Q: Which surface of the target, UPF0102 protein FHR99_001325 from Gammaproteobacteria, does this 76-residue minibinder cover?

Target: MRRKATAANRTQFGNFVEEQTCRWLTQQGVHILERNFRCRSGEIDIIGRHRGFLVFIEVRFRRSNRYGGAAASVDARKQLKLAKAAQFFLLRHRALQNAACRFDVIAVSGKNVQPGSDQLEFDWHRAAFSLDDISHAF

Starting binder: MKDKEEAFKEFLKESRAFLKRLKENGNDEEIRKKFIKKAREALKPFENSPKNEEYPAFFRFRVQLFILFFKSIAKD

A model of the two together, with the target as the first chain:
Amino acid sequence: MRRKATAANRTQFGNFVEEQTCRWLTQQGVHILERNFRCRSGEIDIIGRHRGFLVFIEVRFRRSNRYGGAAASVDARKQLKLAKAAQFFLLRHRALQNAACRFDVIAVSGKNVQPGSDQLEFDWHRAAFSLDDISHAF
Amino acid sequence: MKDKEEAFKEFLKESRAFLKRLKENGNDEEIRKKFIKKAREALKPFENSPKNEEYPAFFRFRVQLFILFFKSIAKD
């Protein structure tokens, strides 16, 4: 039987990485509010609260790259989609209208990562981009 | 300080009214442009505020988020 990466295997792997990221974030003191928020304008992997902030979190998997900056970066088009989705979330959740907000990126890495393996490394980039950065691209 | 919080509440109320008008008018461009102009006027007192001031940073973030949202509604 040949081992090949398929669409189903990539989806299972992505779900595994996201689940492990949520567990790790909880250990870091993040209260998870919602996962996989989707709207017409975009999507957000994880939404949580951390030290008074409402945090919109993008999860990125990288292949054993020792330089985290490039692997952790989110291009301007994705940043715009995150911002649109965040606004849609805020419009739907009136209790959160006064919350201070930020966008974070979690760069996740590891070699030989399989379901049931705990060999993931997490690189948490708090406030990874600002709306000023997006306004120039938009 | 209380005036700043009231200013955000007023802005939020106005923004929601514009969103209702957009829904009723098919994402009309003139309605979007009018909101964006008003939102930029609301930002003027805070454009040069220090980045570490909590309320000005909050207000700028939220108003900028509305501006980006209104700009993007007509674009696919």
């Amino acid at each position: 039987m040949r081992r090949k990466a398929t669409a189903a295997n990539r989806t299972q792997f992505g779900n595994f990485v996201e689940e492990q990221t949520c567990r790790w974030l909880t250990q870091q003191g993040v209260h998870i509010l919602e996962r996989n928020f989707r709207c017409r304008s975009g999507e957000i992997d994880i939404i949580g609260r951390h030290r008074g902030f409402l945090v919109f979190i993008e999860v990125r998997f990288r292949r054993s790259n020792r330089y985290g900056g490039a692997a952790a970066s989110v291009d301007a088009r994705k940043q715009l989609k995150l911002a649109k989705a965040a606004q849609f979330f805020l419009l739907r959740h009136r209790a959160l209208q006064n919350a201070a907000c930020r966008f974070d990126v979690i760069a996740v890495s590891g070699k030989n990562v399989q379901p049931g393996s705990d060999q993931l490394e997490f690189d948490w980039h708090r406030a990874a981009f600002s709306l000023d950065d997006i306004s120039h691209a938009f | 300080m209380k005036d700043k919080e009231e200013a955000f509440k007023e802005f939020l109320k106005e923004s929601r009214a514009f969103l209702k008008r957009l829904k009723e008018n098919g994402n009309d461009e003139e309605i979007r442009k009018k909101f964006i102009k008003k939102a930029r006027e609301a930002l003027k007192p805070f454009e040069n505020s220090p980045k570490n001031e909590e309320y000005p940073a909050f207000f700028r973030f939220r108003v900028q988020l509305f501006i980006l949202f209104f700009k993007s509604i007509a674009k696919d």

A: It covers a helix, the adjoining loop and strand, and the C-terminal segment, mainly through its own third helix. Structures and outcomes here are a model's informed guesses, computed and never measured. Mutated residues are the binder's; their contact partners are the target's.

Q: Phe58 touches Asn98 and Ala99; Leu65 touches Ala83, Gln87 and Leu131. Would Phe58→Gly + Leu65→Ile beat the starting design?

A: Probably not; it is predicted to fall short. Ile65 adds Ala86, but Gly58 only grazes the loop, so lost packing may be responsible.

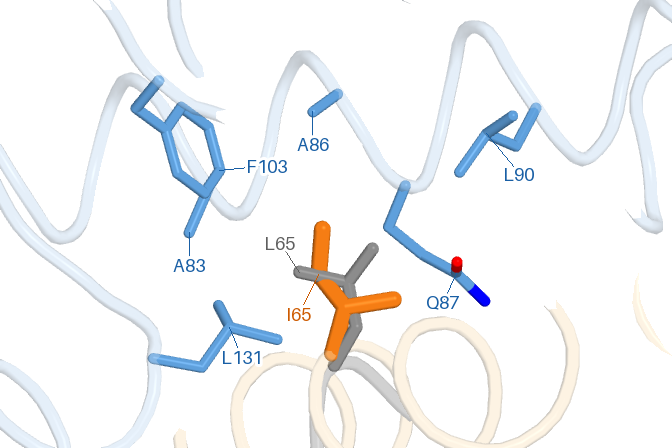
Leu65→Ile near target Ala83, Gln87 and Leu131, with the old side chain gray, the new orange and target residues blue. Dashes in these pictures mark polar contacts in a single prediction; the text counts only contacts that most of the models share.

Q: Lys20 has no steady partner, while Phe61 rests on Cys101, Phe103 and Leu131. Does Lys20→Arg + Phe61→Met leave affinity intact?

A: No, predicted affinity drops sharply. No reliable pose emerges, so contacts cannot explain why.

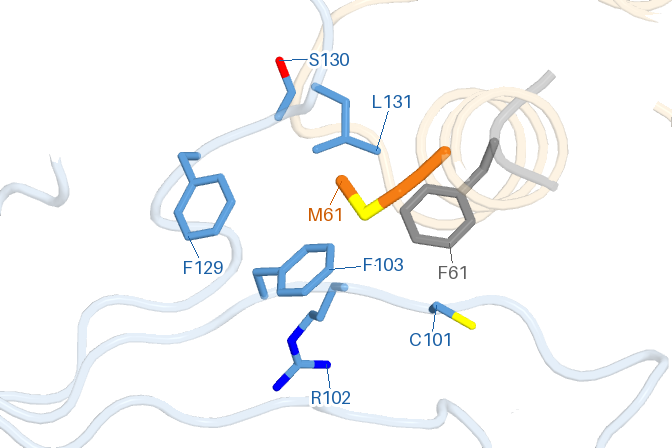
Phe61→Met near target Cys101, Phe103 and Leu131.

Q: Leu12 touches Gln97; Leu68 touches Leu131, Ile134 and Phe138; Ile73 has no regular contact. With Leu12→Val + Leu68→Ile + Ile73→Leu, does binding go down?

A: No, modelled binding rises greatly, making this the incumbent, the design to build on. Ile68 trades Phe138 for Ala83 and Ser135, Val12 skims Gln97, and Leu73 stays uninvolved. Isoleucine's branching may fit better between the target's helices, though no mutation is isolated.

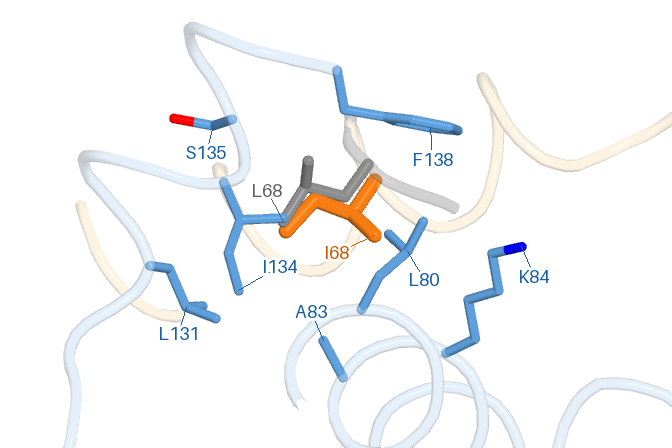
Leu68→Ile near target Ala83, Leu131, Ile134 and Ser135.

Q: Gln64 touches Leu131 and Ser135 and hydrogen-bonds to Asp132; Lys20 and Ile67 lack steady partners. What consequence does Lys20→Arg + Gln64→Glu + Ile67→Val have?

A: Predicted binding weakens. Arg20 and Val67 find no partners. Glu64 hydrogen-bonds to Ser135 but brings negative charge near Asp132, which probably repels it.

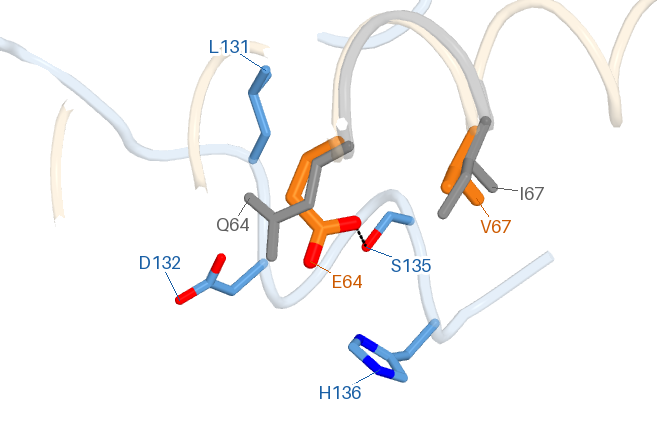
Gln64→Glu + Ile67→Val with target Leu131, Asp132 and Ser135.

Q: In the incumbent, Phe61 also touches Arg102. Is Lys20→Arg + Phe61→Met beneficial, detrimental or neutral here?

A: Detrimental, by prediction. Arg20 remains unengaged, and Met61 keeps Cys101, Phe103 and Leu131 but loses Arg102. A flexible chain may fill this patch less well than a ring.

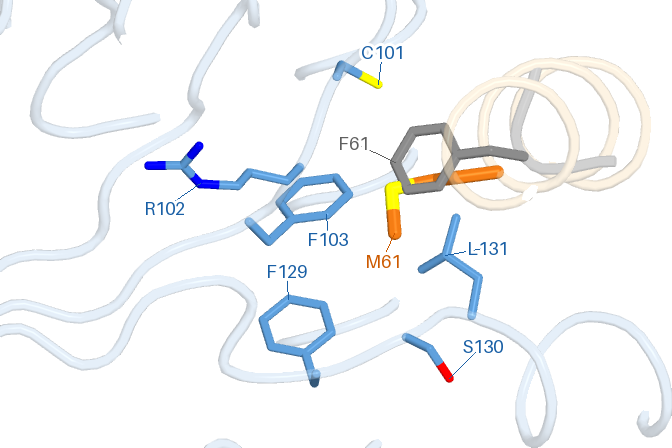
Phe61→Met near target Cys101, Arg102 and Phe103.

Q: Arg16 lies against Arg94 and hydrogen-bonds to Leu91's backbone; Arg62 touches Leu90 and bonds to the backbone of Gln97 and Ala99. Would Arg16→Gln + Arg62→Glu be worth keeping?

A: No, expected binding declines steeply, with no dependable pose. Glutamate cannot donate hydrogen bonds to backbone carbonyls as arginine does, which may contribute.

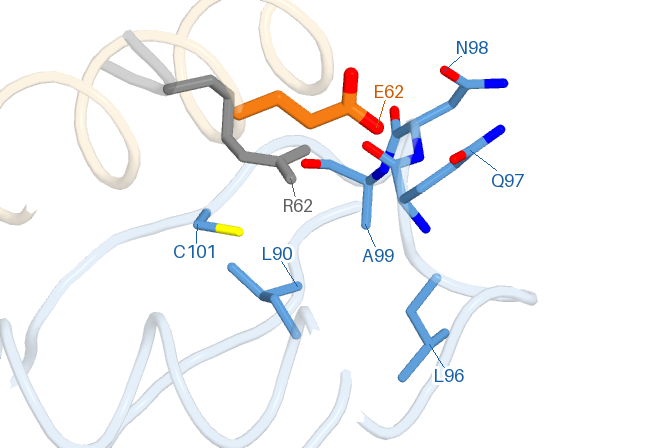
Arg62→Glu, laid onto the earlier pose, near target Leu90, Gln97 and Ala99.

Q: Phe58 covers Asn98 through Ala100; Phe61 covers Cys101 through Phe103 and Leu131; Leu65 meets Ala83, Gln87 and Leu131. Would Phe58→Gly + Phe61→Met + Leu65→Ile beat the incumbent?

A: Probably not; computed binding is weaker. The pose shifts: Gly58 bonds backbone to backbone with Cys101, Met61 adds Ser130, and Ile65 reaches Cys101 and Phe103. Binder Arg16 and Phe66 lose their hold on Leu91, perhaps outweighing those gains.

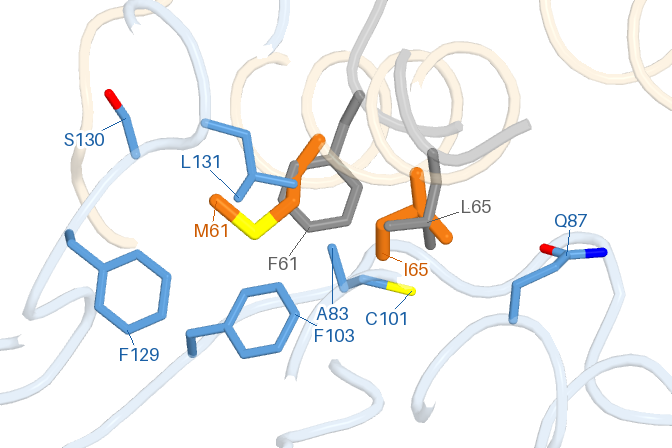
Leu65→Ile + Phe61→Met near target Gln87, Cys101, Phe103 and Leu131.

Q: Arg16 holds Leu91's backbone; Lys71 touches Phe138 and bonds to its backbone and Ser135's. Does affinity survive Arg16→Gln + Lys71→Leu?

A: No, it is predicted to fall a long way. Gln16 loses steady contact, and Leu71 merely leans on Phe138. Losing hydrogen bonds at both edges of the site is a plausible cause.

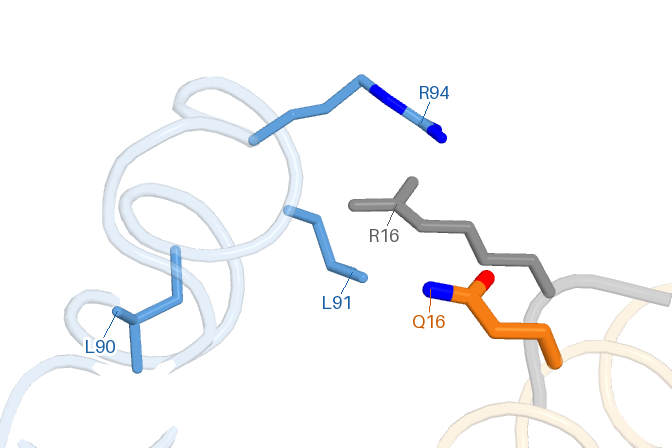
Arg16→Gln near target Leu90, Leu91 and Arg94.

Q: Binder Arg40 grazes Ser135, Phe69 lies on Gln87, Phe88 and Leu91, and Lys71 holds the target's C-terminal backbone. If I introduce Arg40→Met + Phe69→Pro + Lys71→Glu, does binding go down?

A: Yes, drastically in the prediction, and the pose is uncertain. Proline probably disturbs the binder's third helix while removing a ring, and glutamate cannot replace lysine's hydrogen bonds.

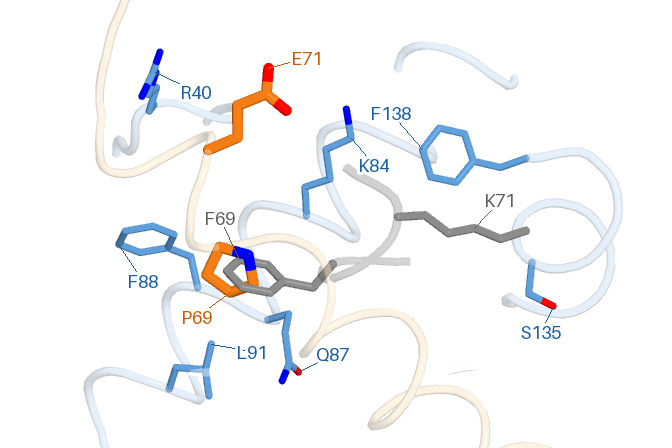
Phe69→Pro + Lys71→Glu, laid onto the earlier pose, near target Phe88, Leu91, Ser135 and Phe138.

Q: Phe58 sits on Asn98 through Ala100, and Gln64 meets Leu131, Asp132 and Ser135. What does Phe58→Leu + Gln64→Tyr do?

A: Modelled binding becomes much weaker. Leu58 retains only Ala100, while Tyr64 keeps the Asp132 bond and adds Phe138. Binder Arg16, Phe66 and Ile68 lose contacts along the target helix, so the bulky tyrosine may unsettle the fit.

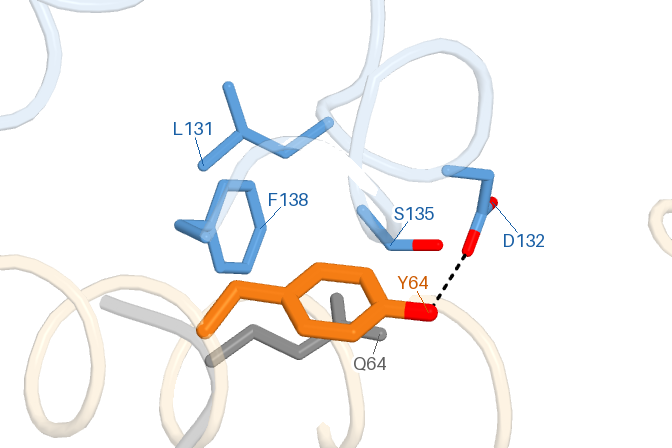
Gln64→Tyr near target Leu131, Asp132, Ser135 and Phe138.

Q: Phe61 covers the target strand, Arg62 bonds to the loop backbone, and Ile68 meets Ala83, Leu131, Ile134 and Ser135. How would you label Phe61→His + Arg62→Phe + Ile68→Ser?

A: Strongly detrimental, as predicted binding goes, with no trustworthy pose. Making two hydrophobic positions polar while removing a hydrogen-bond donor probably undermines the interface's centre.

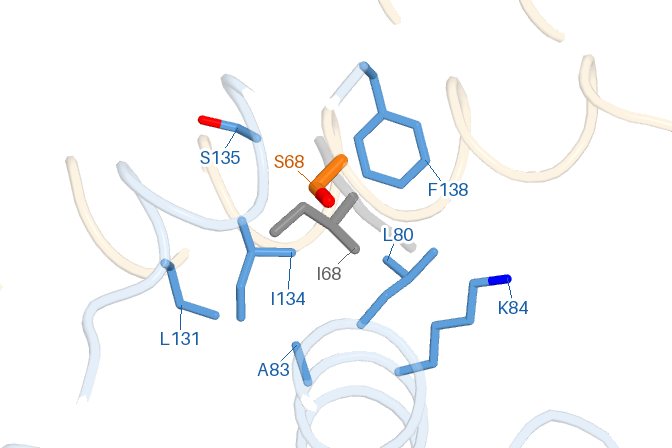
Ile68→Ser near target Ala83, Leu131 and Ile134.

Q: Phe8 only brushes Gln97 and Asn98, as binder Arg40 does Ser135. Is Phe8→Ala + Arg40→Lys worth adopting?

A: Yes, predicted binding improves, and this becomes the incumbent. Neither new residue has a steady partner. Binder Arg60 gains a salt bridge to Asp132, Arg62 bonds to Gln87 and Leu65 reaches Ala86, while Phe58 and Phe61 lose some packing. Trimming the rim may let the centre settle better.

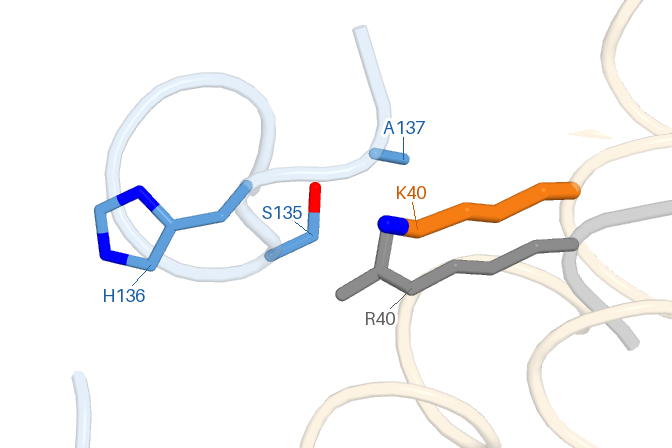
Arg40→Lys with target Ser135, His136 and Ala137.

Q: Arg16 now bonds to Gln97 and the backbone of Leu90 and Leu91; Leu43 has no lasting contact. Would Arg16→Gly + Leu43→Glu outdo the new incumbent?

A: Probably not; it is expected to fall far short. Gly16 scarcely reaches Leu91, and Glu43 finds no partner. The lost hydrogen bonds probably matter, though either mutation might also destabilize the binder's fold.

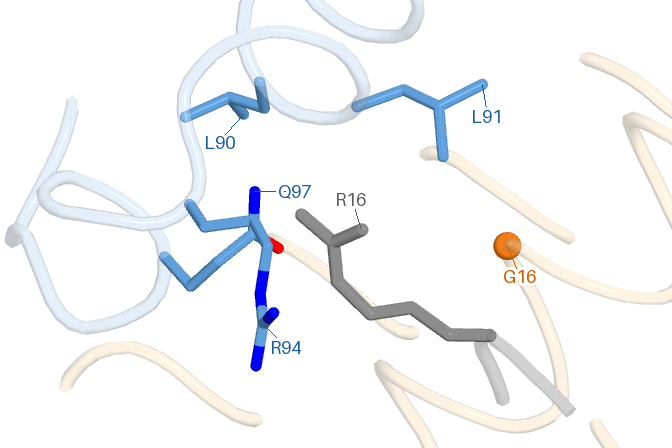
Arg16→Gly near target Leu90, Leu91 and Gln97.

Q: Gln64 bonds to Asp132, and Ser72 touches Lys84. Does Gln64→Glu + Ser72→Thr preserve affinity?

A: No, computed affinity drops. Thr72 reaches Leu80 and makes a backbone hydrogen bond with Lys84, but Glu64 loses Ser135 and sits beside Asp132, again suggesting repulsion.

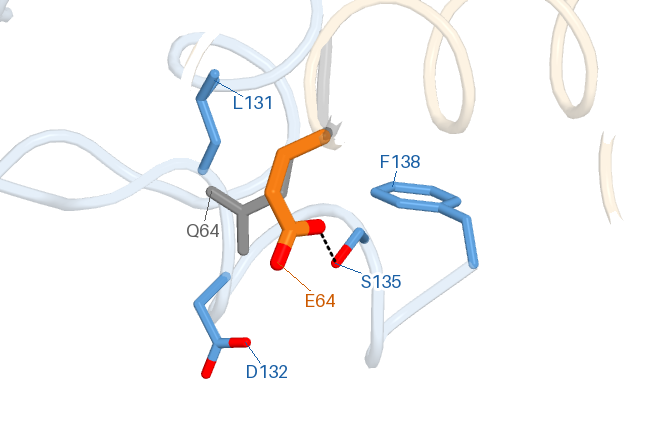
Gln64→Glu near target Leu131, Asp132 and Ser135.

Q: Phe66 rests against Gln87, and Gln64 has its Asp132 bond. Does binding go down with Gln64→Glu + Phe66→Val?

A: Yes, a large drop is predicted. Glu64 faces the same like charge, and Val66 hardly reaches Gln87. Losing the ring may compound the repulsion.

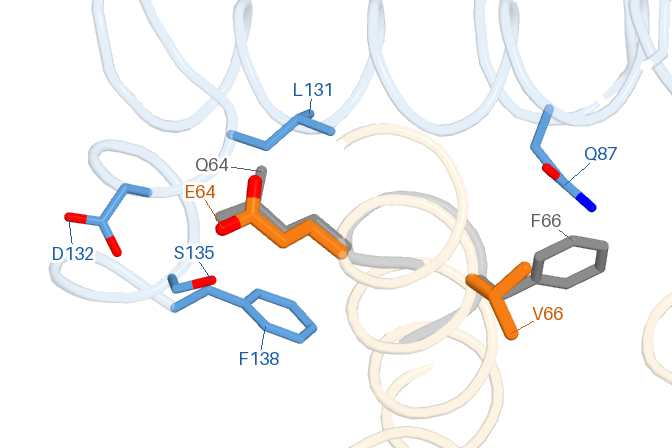
Gln64→Glu + Phe66→Val near target Gln87, Leu131 and Asp132.

Q: Phe59 lacks a steady partner; Leu65 meets Ala83, Ala86, Gln87 and Leu131. What follows from Phe59→His + Leu65→Ile?

A: Predicted binding becomes far weaker, leaving no credible pose to explain it. Every design carrying Ile65 loses, hinting that leucine's shape fits better, but that mutation never appears alone.

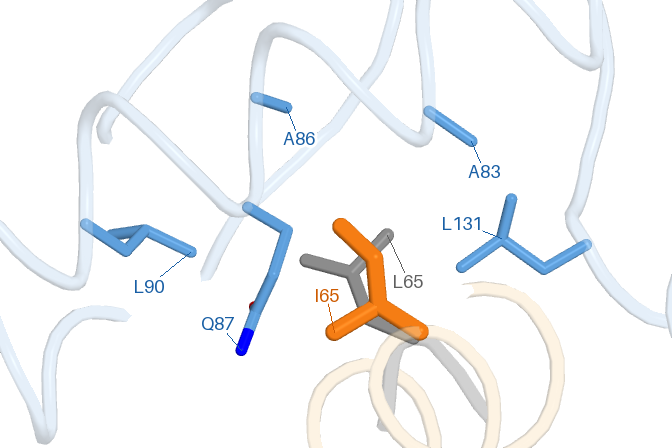
Leu65→Ile near target Ala83, Ala86, Gln87 and Leu131.

Q: Which design is best overall?

A: The one carrying Leu12→Val + Leu68→Ile + Ile73→Leu and Phe8→Ala + Arg40→Lys. It has a confidently modelled interface and is predicted to bind far better than the start.

Final binder: MKDKEEAAKEFVKESRAFLKRLKENGNDEEIRKKFIKKAKEALKPFENSPKNEEYPAFFRFRVQLFIIFFKSLAKD

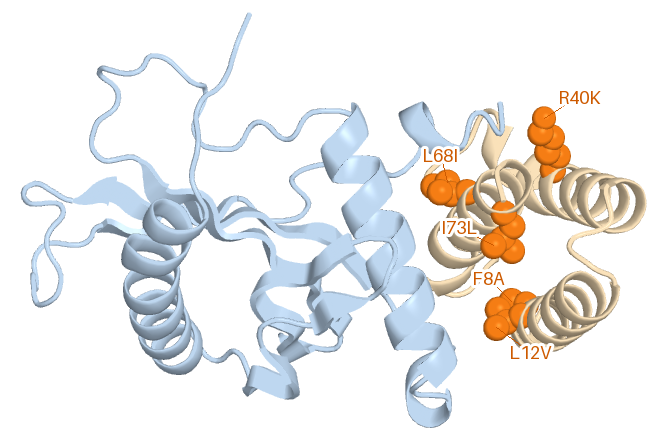
The final complex, with the target pale blue, the binder pale orange and mutated side chains as orange spheres.

Q: What does this target want from a binder?

A: The predictions favor a hydrophobic face on the binder's third helix: aromatic Phe61 against Cys101 and Phe103, aliphatic Leu65 and Ile68 between Ala83 and Leu131, and rings at 58, 66 and 69 against Asn98, Gln87 and Phe88 respectively.

Around that face, they favor hydrogen-bond donors. Binder Arg16, Arg62 and Lys71 reach the target's backbone, Arg16 despite the nearby positive charge of target Arg94. Neutral Gln64 and positive Arg60 suit target Asp132, and smaller side chains appear welcome at binder rim positions 8 and 40.

They disfavor glutamate at binder position 64, shortening Arg16, replacing the interface rings, polar residues in the hydrophobic centre, and proline in the contact helix. Because the mutations all come in groups, each single-position preference remains an inference.